# Side-chain swaps in a nanobody against a Chloroflexota response regulator

The nanobody covered a surface of its target, a response regulator from Chloroflexota, where an exposed strand edge ran beside a helix and its adjoining loops. Hydrophobic side chains lay in the middle, with polar and charged groups around them.

Target sequence: MNQRLQILSIEDDPEMSGLIQLIFERLGHRVIGAKRGEFGLEFIKSLQPDILLLDIMLPDINGWEIYRQMKEDEDLADIPVIIVSARSQARDAAAGLKVVGNDQYVEKPFDVQKLVGAVDRVLEAVA

Starting nanobody: DVQLVESGGGSVQAGGSLRLSCAASGRTDNILAMAWFRQAPGKEREFVVAINRDRGRTSYADSVKGRFTISVDNAKDTVYLQMNSLKPEDTAVYYCAAIVIDPRTGEVYPYWGLGTQVTVSS

Predicted structure:
């Protein structure tokens, strides 16, 4: 069953945005890019993406705050999220900053297979 | 660039209906989604409803579910908000918003209309 996914990527680094776009468009998915967190929950609600790739190191807002608000919002909580971060997952977890449910955390730098594997894992939530 | 023009606002008695329109012009083939927000005097702007044009997916604020319906006419680049069973607390300026993609970069940007007033009297 080949579904074309709509992936929203919130990432301000143009090299990373380009890599993400290249990876997933070659797999037949659509990548929609936003560089700023001011795009915010309201526009995530408007797009209703199949998956969110969220860089927590955004220039205008803490990406963990976006993540928390998404998971508290009934309309957004079921959208799978992959956190993408130059920060260590272990460091964030020690500070109490961790993903919930089937969401994933991918450290930068990553190879293609790591990111694609994270997408596969977030989609395994329901059989 | 995209320009958004709202219309259809006005005054109505509680229990009545109104239909808002938002006509988009300019580079409208790059619009991915359209939404309605509202702002009552002295309150923060709040999300009302949105529709993703590619997938037809909709999202409604809890306060309007079952009463408001969004629809889109892609041929006219126009989104509609049918508002039924209106209450005084629905009184606000209603703003149209669009999420627009730059096809060269894949980046998205928000655009806002100027708003249209809706007043619901007891």
């Amino acid at each position: 069953m080949n579904q074309r996914l709509q992936i929203l990527s919130i990432e301000d680094d143009p090299e990373m945005s380009g890599l993400i776009q290249l990876i997933f468009e070659r797999l037949g998915h659509r990548v929609i890019g936003a560089k700023r967190g001011e795009f915010g929950l309201e526009f995530i609600k408007s797009l209703q993406p199949d998956i969110l790739l969220l860089d927590i190191m955004l220039p205008d807002i803490n990406g963990w705050e976006i993540y928390r608000q998404m998971k508290e919002d009934e309309d957004l909580a079921d959208i799978p999220v992959i956190i993408v971060s130059a920060r260590s997952q272990a460091r964030d977890a020690a500070a109490g900053l961790k993903v919930v449910g089937n969401d994933q955390y991918v450290e930068k730098p990553f190879d293609v297979q790591k990111l694609v594997g994270a997408v596969d894992r977030v989609l395994e939530a329901v059989a | 660039d995209v320009q958004l023009v709202e219309s259809g606002g006005g005054s109505v008695q509680a229990g009545g209906s109104l239909r808002l329109s938002c006509a988009a012009s300019g580079r409208t083939d790059n619009i991915l989604a359209m939404a309605w927000f509202r702002q009552a005097p002295g309150k923060e702007r709040e999300f009302v409803v949105a529709i993703n044009r590619d997938r037809g997916r909709t999202s409604y604020a809890d306060s309007v579910k079952g009463r408001f319906t969004i629809s889109v006419d892609n041929a006219k680049d126009t989104v509609y908000l049918q508002m039924n069973s209106l209450k005084p607390e629905d009184t606000a300026v209603y703003y149209c918003a669009a999420i627009v993609i730059d096809p060269r970069t894949g980046e998205v940007y928000p655009y806002w209309g100027l708003g249209t007033q809706v007043t619901v009297s007891s």

All structures and changes in binding were computed, and none was measured. Each step modified the working design, the best obtained up to that point. Swaps refer to the binder, and numbering is sequential along each chain rather than by an antibody scheme.

## 1. Arg57Asn/Ser59Glu

Arg57 and Ser59, in CDR2, both rested against target Gln48. The variant was dropped, as it was predicted to bind worse. No reliable binding geometry emerged, so contacts could not explain the loss.

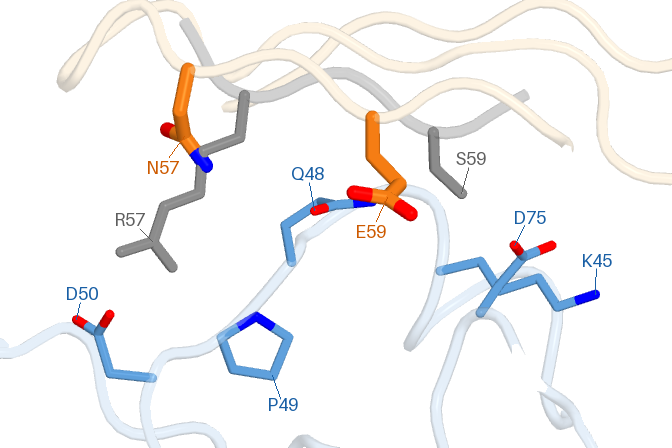
Arg57Asn/Ser59Glu near target Lys45 and Gln48, with old side chains gray, new ones orange and target residues blue. These views use one predicted model apiece and draw its polar contacts as dashes; the text counts only contacts that most of the models share.

## 2. Ile99Gly/Gly106His

In CDR3, Ile99 touched target Phe43 and Leu47, while Gly106 shared a backbone hydrogen bond with target Gly33. The prediction here was weaker binding. The variant could not be placed confidently; removing a hydrophobic side chain was a plausible but unisolated cause.

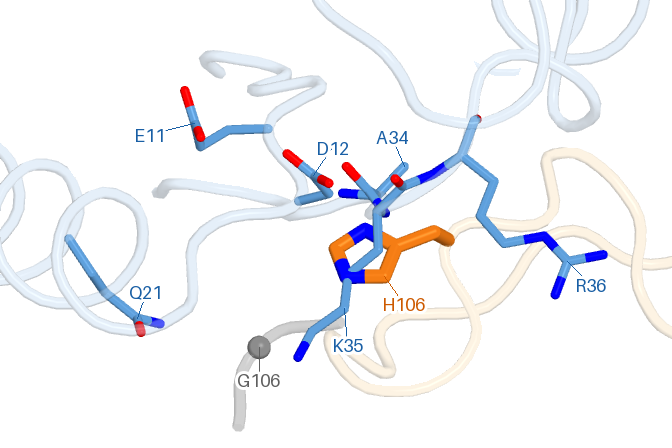
Gly106His near target Gln21, Ala34 and Lys35, with the variant superimposed on the earlier pose.

## 3. Arg57Asn

Arg57, which contacted target Gln48, was replaced alone. Predicted binding moved downward. The pose was uncertain, but the long arginine may have helped to hold the starting arrangement.

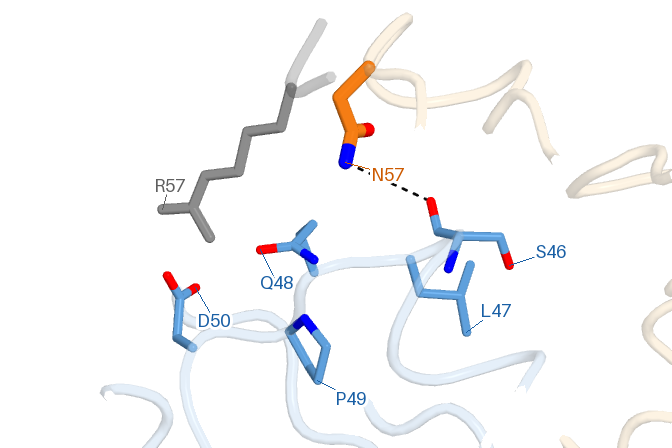
Arg57Asn beside target Ser46, Leu47 and Gln48.

## 4. Ala33Leu/Glu107Gln/Val108Leu

Ala33 in CDR1 touched target Ser46. In CDR3, Glu107 formed a salt bridge with target Lys35, and Val108 contacted target Ile32, Ala34 and Phe39 while pairing with the Gly33 backbone. The modelled interaction lost strength against the working design. Without a dependable structure, no single swap could be blamed.

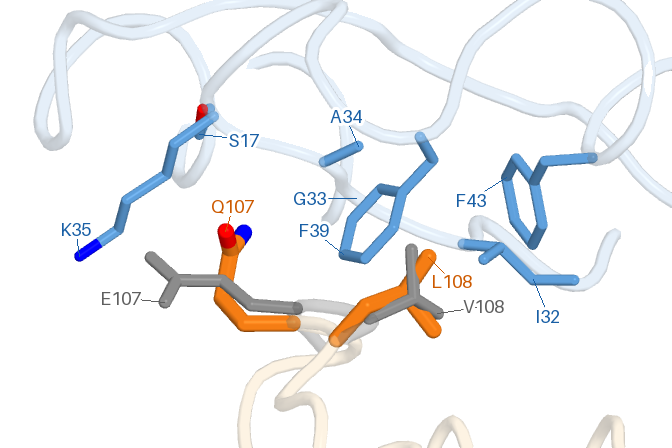
Glu107Gln/Val108Leu near target Ile32, Lys35 and Phe39.

## 5. Ala50Asp/Ile51Ala

In CDR2, Ala50 lay against target Ser46, which Ile51 only grazed. The computed consequence for complex formation was a loss. No trustworthy pose resulted; burying a charge or loosening the nanobody's own packing were possible causes.

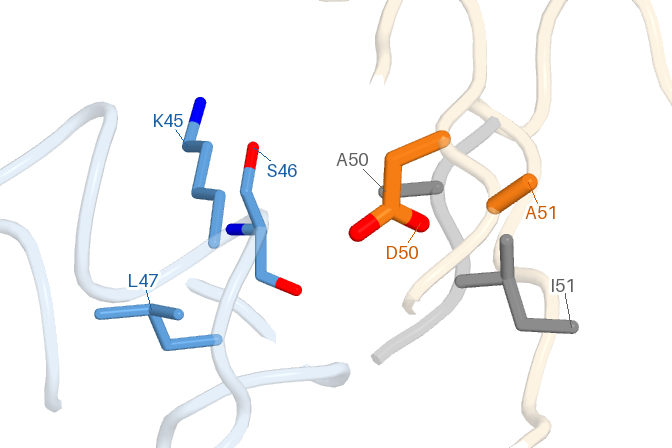
Ala50Asp/Ile51Ala near target Lys45, Ser46 and Leu47.

## 6. Ala33Leu/Arg55Lys/Arg57Asn

Ala33 touched target Ser46, and Arg57 target Gln48. Arg55 in CDR2 met target Gln6, hydrogen-bonded to the Arg4 backbone and formed a salt bridge with Asp50. The variant was expected to associate more readily and became the working design.

The pose shifted. Leu33 contacted target Phe43 and Ser46, Lys55 bonded to the target Gln48 backbone, and Asn57 and binder Asn52 both bonded to that of target Ser46. Binder Phe37 and Ala97 reached target Phe39, while binder Leu32, Phe47 and Ala50 each lost a contact. Because Arg57Asn alone had been unfavorable, its effect apparently depended on the accompanying swaps.

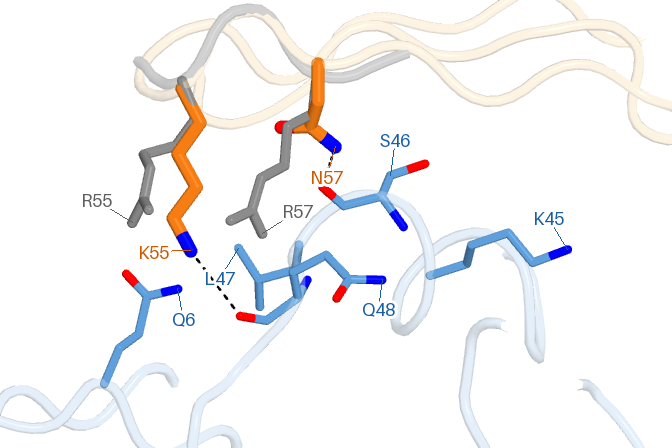
Arg55Lys/Arg57Asn near target Ser46 and Gln48, with the old binder superimposed on the new pose.

## 7. Asn52Arg/Asn57Ser/Thr105Leu

Both CDR2 asparagines bonded to the target Ser46 backbone, and the backbone of Thr105 in CDR3 bonded to target Gln21. The variant was set aside for weaker predicted binding. Arg52 and Leu105 preserved their bonds, but Ser57 made no stable contact. The links from binder Leu32, Asp54 and Lys55 to target Ile32, Arg30 and Gln48, respectively, disappeared, suggesting a loosened grip around CDR2.

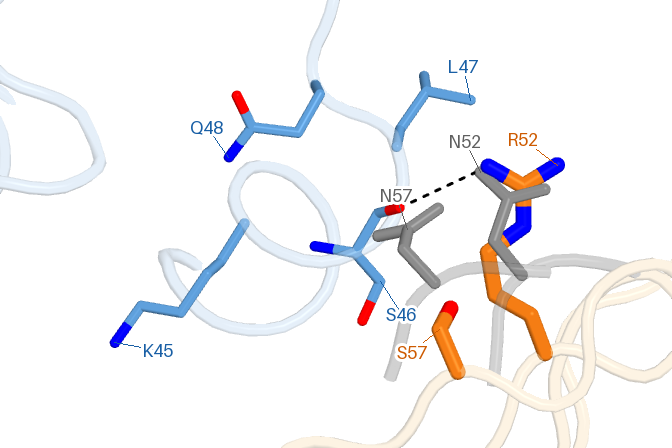
Asn52Arg/Asn57Ser beside target Ser46 and Gln48.

## 8. Ser59Glu/Glu107Gln

Ser59 hydrogen-bonded to target Glu42, and Glu107 lay against target Gly33. Binding was predicted to be about the same, and neither swap was kept. Glu59 instead touched target Lys45 and Ser46, perhaps an even trade, while Gln107 retained the existing contact.

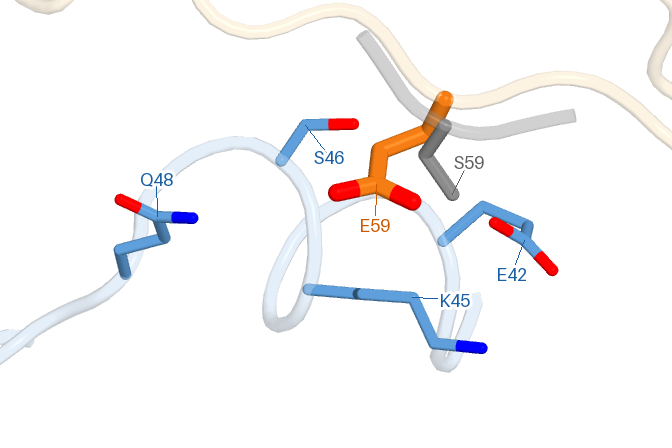
Ser59Glu near target Glu42, Lys45 and Ser46.

## 9. Asp54Glu

Asp54 in CDR2 formed a salt bridge with target Arg30. Predicted binding moved upward, and the swap was carried forward. Glu54 kept the bridge, while binder Ala97 left target Phe39. No new contact explained the gain, although the extra methylene may have let the charges meet with less strain.

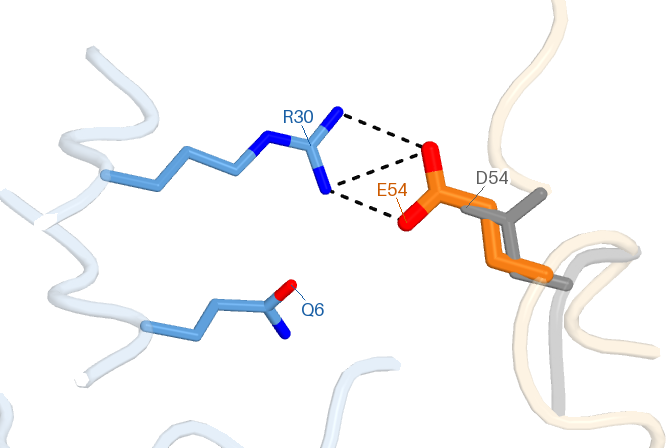
Asp54Glu beside target Gln6 and Arg30.

## 10. Ile99Leu/Val108Leu

Ile99 contacted target Phe39 and Phe43; Val108 touched target Ala34 and paired with the Gly33 backbone. The computed interaction weakened relative to the working design. Leu99 retained both aromatic partners, and Leu108 kept the backbone bond but moved onto target Ile32 and Phe43. The contacts offered no clear explanation, though side-chain shape may have mattered.

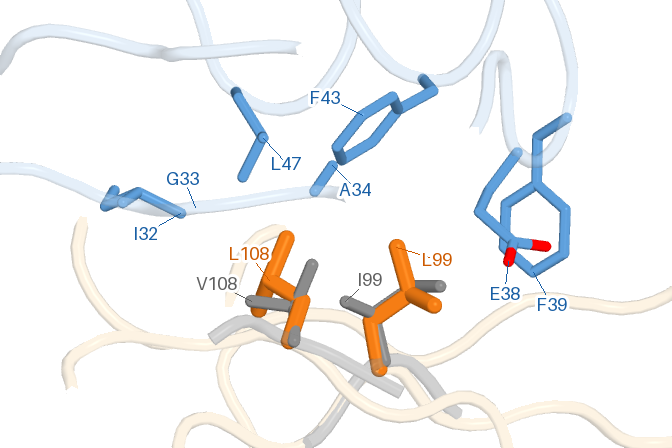
Ile99Leu/Val108Leu among target Ile32, Phe39 and Phe43.

## 11. Gly106Lys/Glu107Gln/Pro110Asp

Gly106 bonded to target Gly33, Glu107 touched the same residue, and Pro110, also in CDR3, met target Glu38. Predicted complex formation showed little difference, so the working design stood. Lys106 kept the backbone bond and reached target Gln21, which lost its bond to binder Thr105. Asp110 sat near the like charge of target Glu38. Gains and penalties may have cancelled.

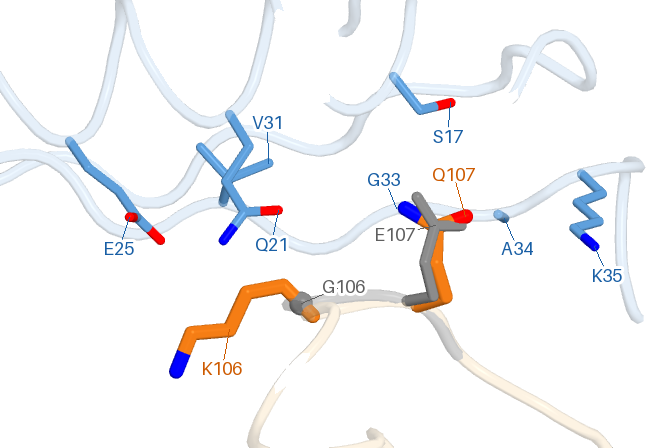
Gly106Lys/Glu107Gln near target Gln21 and Gly33.

## 12. Asn52His/Gly106Asn

Asn52 and Gly106 bonded to the target backbone at Ser46 and Gly33, respectively. The variant was expected to associate far less readily. His52 rested on target Leu47 without the former hydrogen bond, and binder Glu54 lost its bridge to target Arg30. These losses probably outweighed new bonds from Asn106 to target Glu25 and from binder Ser59 to target Glu42.

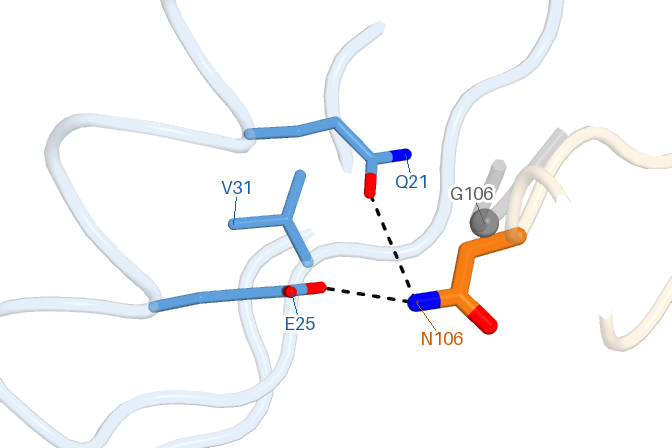
Gly106Asn near target Gln21, Glu25 and Val31.

## 13. Asn52Ser/Gly106Thr/Pro110Tyr

Asn52 and Gly106 held those same backbone bonds, and Pro110 touched target Glu38. The variant was discarded, with much weaker predicted binding. Thr106 contacted target Gln21 and Val31, and Tyr110 target Phe39. However, Ser52 scarcely reached target Ser46, and binder Asn57 and Thr105 lost their hydrogen bonds. Disrupted anchoring at position 52 was again a likely contributor, though not isolated.

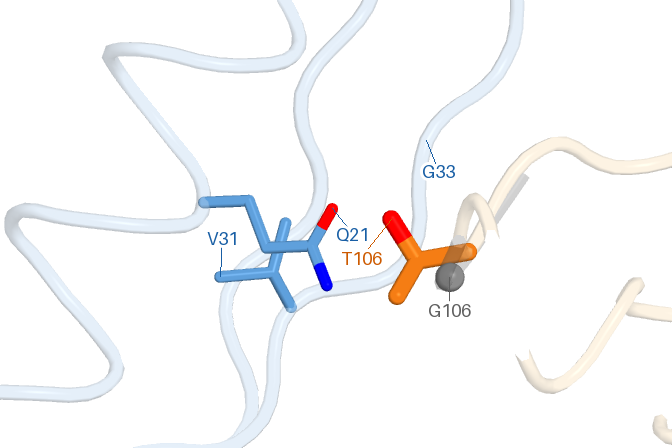
Gly106Thr near target Gln21, Val31 and Gly33.

## 14. Glu107Gln

Glu107, lying against target Gly33, was changed alone. The prediction was essentially unchanged binding, and the swap was not retained. Gln107 made the same contact, suggesting that the charge mattered little in this pose.

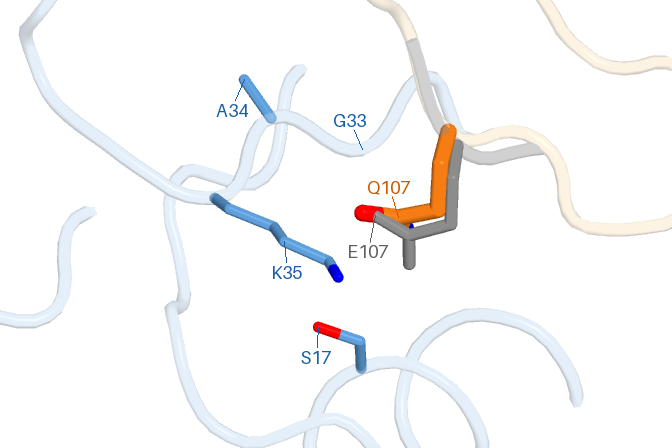
Glu107Gln near target Gly33 and Lys35.

## 15. Ser59Glu

Ser59 now only brushed target Glu42, Lys45 and Ser46. Predicted binding moved in neither direction, and serine remained. Glu59 settled against target Lys45 and Ser46, while binder Leu33 and Asn57 reached target Leu47 and Gln48, respectively. The added contacts apparently brought little net benefit.

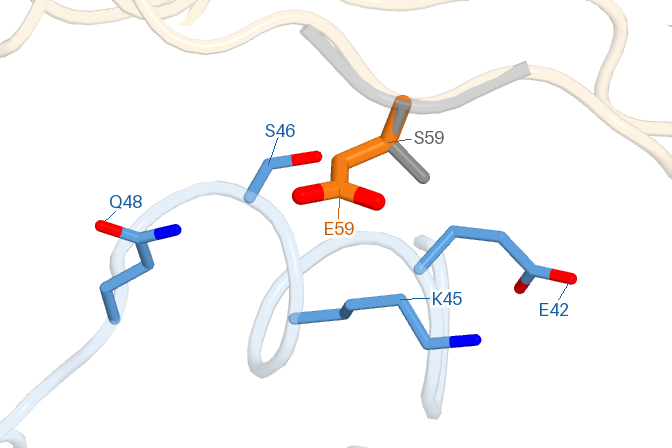
Ser59Glu beside target Lys45, Ser46 and Gln48.

## 16. Ile99Phe/Glu107Gln

Ile99 contacted target Phe39 and Phe43, and Glu107 target Gly33. The modelled interaction gained strength, and both swaps were kept. Each new residue retained those partners; the binder Gly106 backbone gained a bond to target Gln21, and binder Val108 left target Ala34. Since Glu107Gln alone had been neutral, Phe99 was the likelier source, plausibly through fuller packing among aromatic rings.

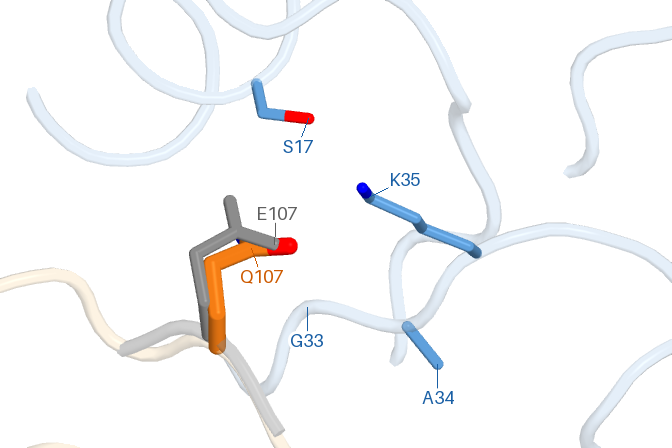
Glu107Gln near target Ser17, Gly33 and Ala34.

## Final design and target preferences

The best design came from step 16. It carried Ala33Leu/Asp54Glu/Arg55Lys/Arg57Asn/Ile99Phe/Glu107Gln, had a confidently modelled interface and was predicted to bind far better than the start.

Final nanobody: DVQLVESGGGSVQAGGSLRLSCAASGRTDNILLMAWFRQAPGKEREFVVAINREKGNTSYADSVKGRFTISVDNAKDTVYLQMNSLKPEDTAVYYCAAFVIDPRTGQVYPYWGLGTQVTVSS

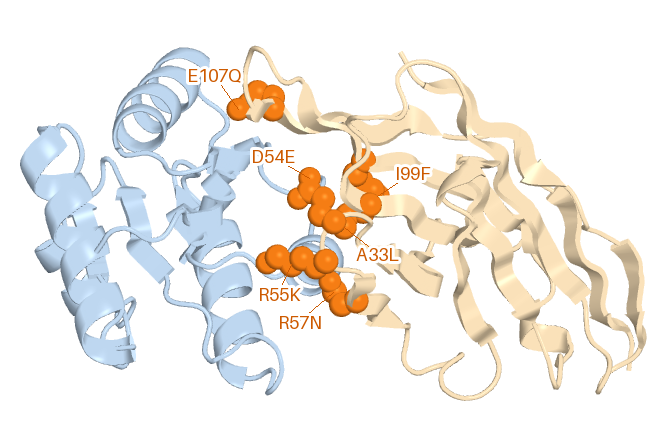
The final complex, with the target pale blue, the binder pale orange and side chains differing from the start as orange spheres.

The predictions favored hydrophobic cover for target Phe39 and Phe43, supplied by aromatic Phe99 with binder Leu33, Val108 and Pro110. Alongside, the backbones of binder Gly106 and Val108 paired with target Gly33. In CDR2, they favored hydrogen-bond donors (Asn52, Lys55 and Asn57) facing the target backbone from Ser46 to Gln48, and glutamate over aspartate at position 54, opposite target Arg30. Binder positions 59 and 107 tolerated either a neutral polar or an acidic residue in the shifted pose.

The predictions disfavored Asn57 introduced alone. They also disfavored combinations that replaced Asn52, especially when its hydrogen bond was lost, or that placed aspartate at 50, glycine or leucine at 99, or leucine at 108, although none of these swaps was tested singly.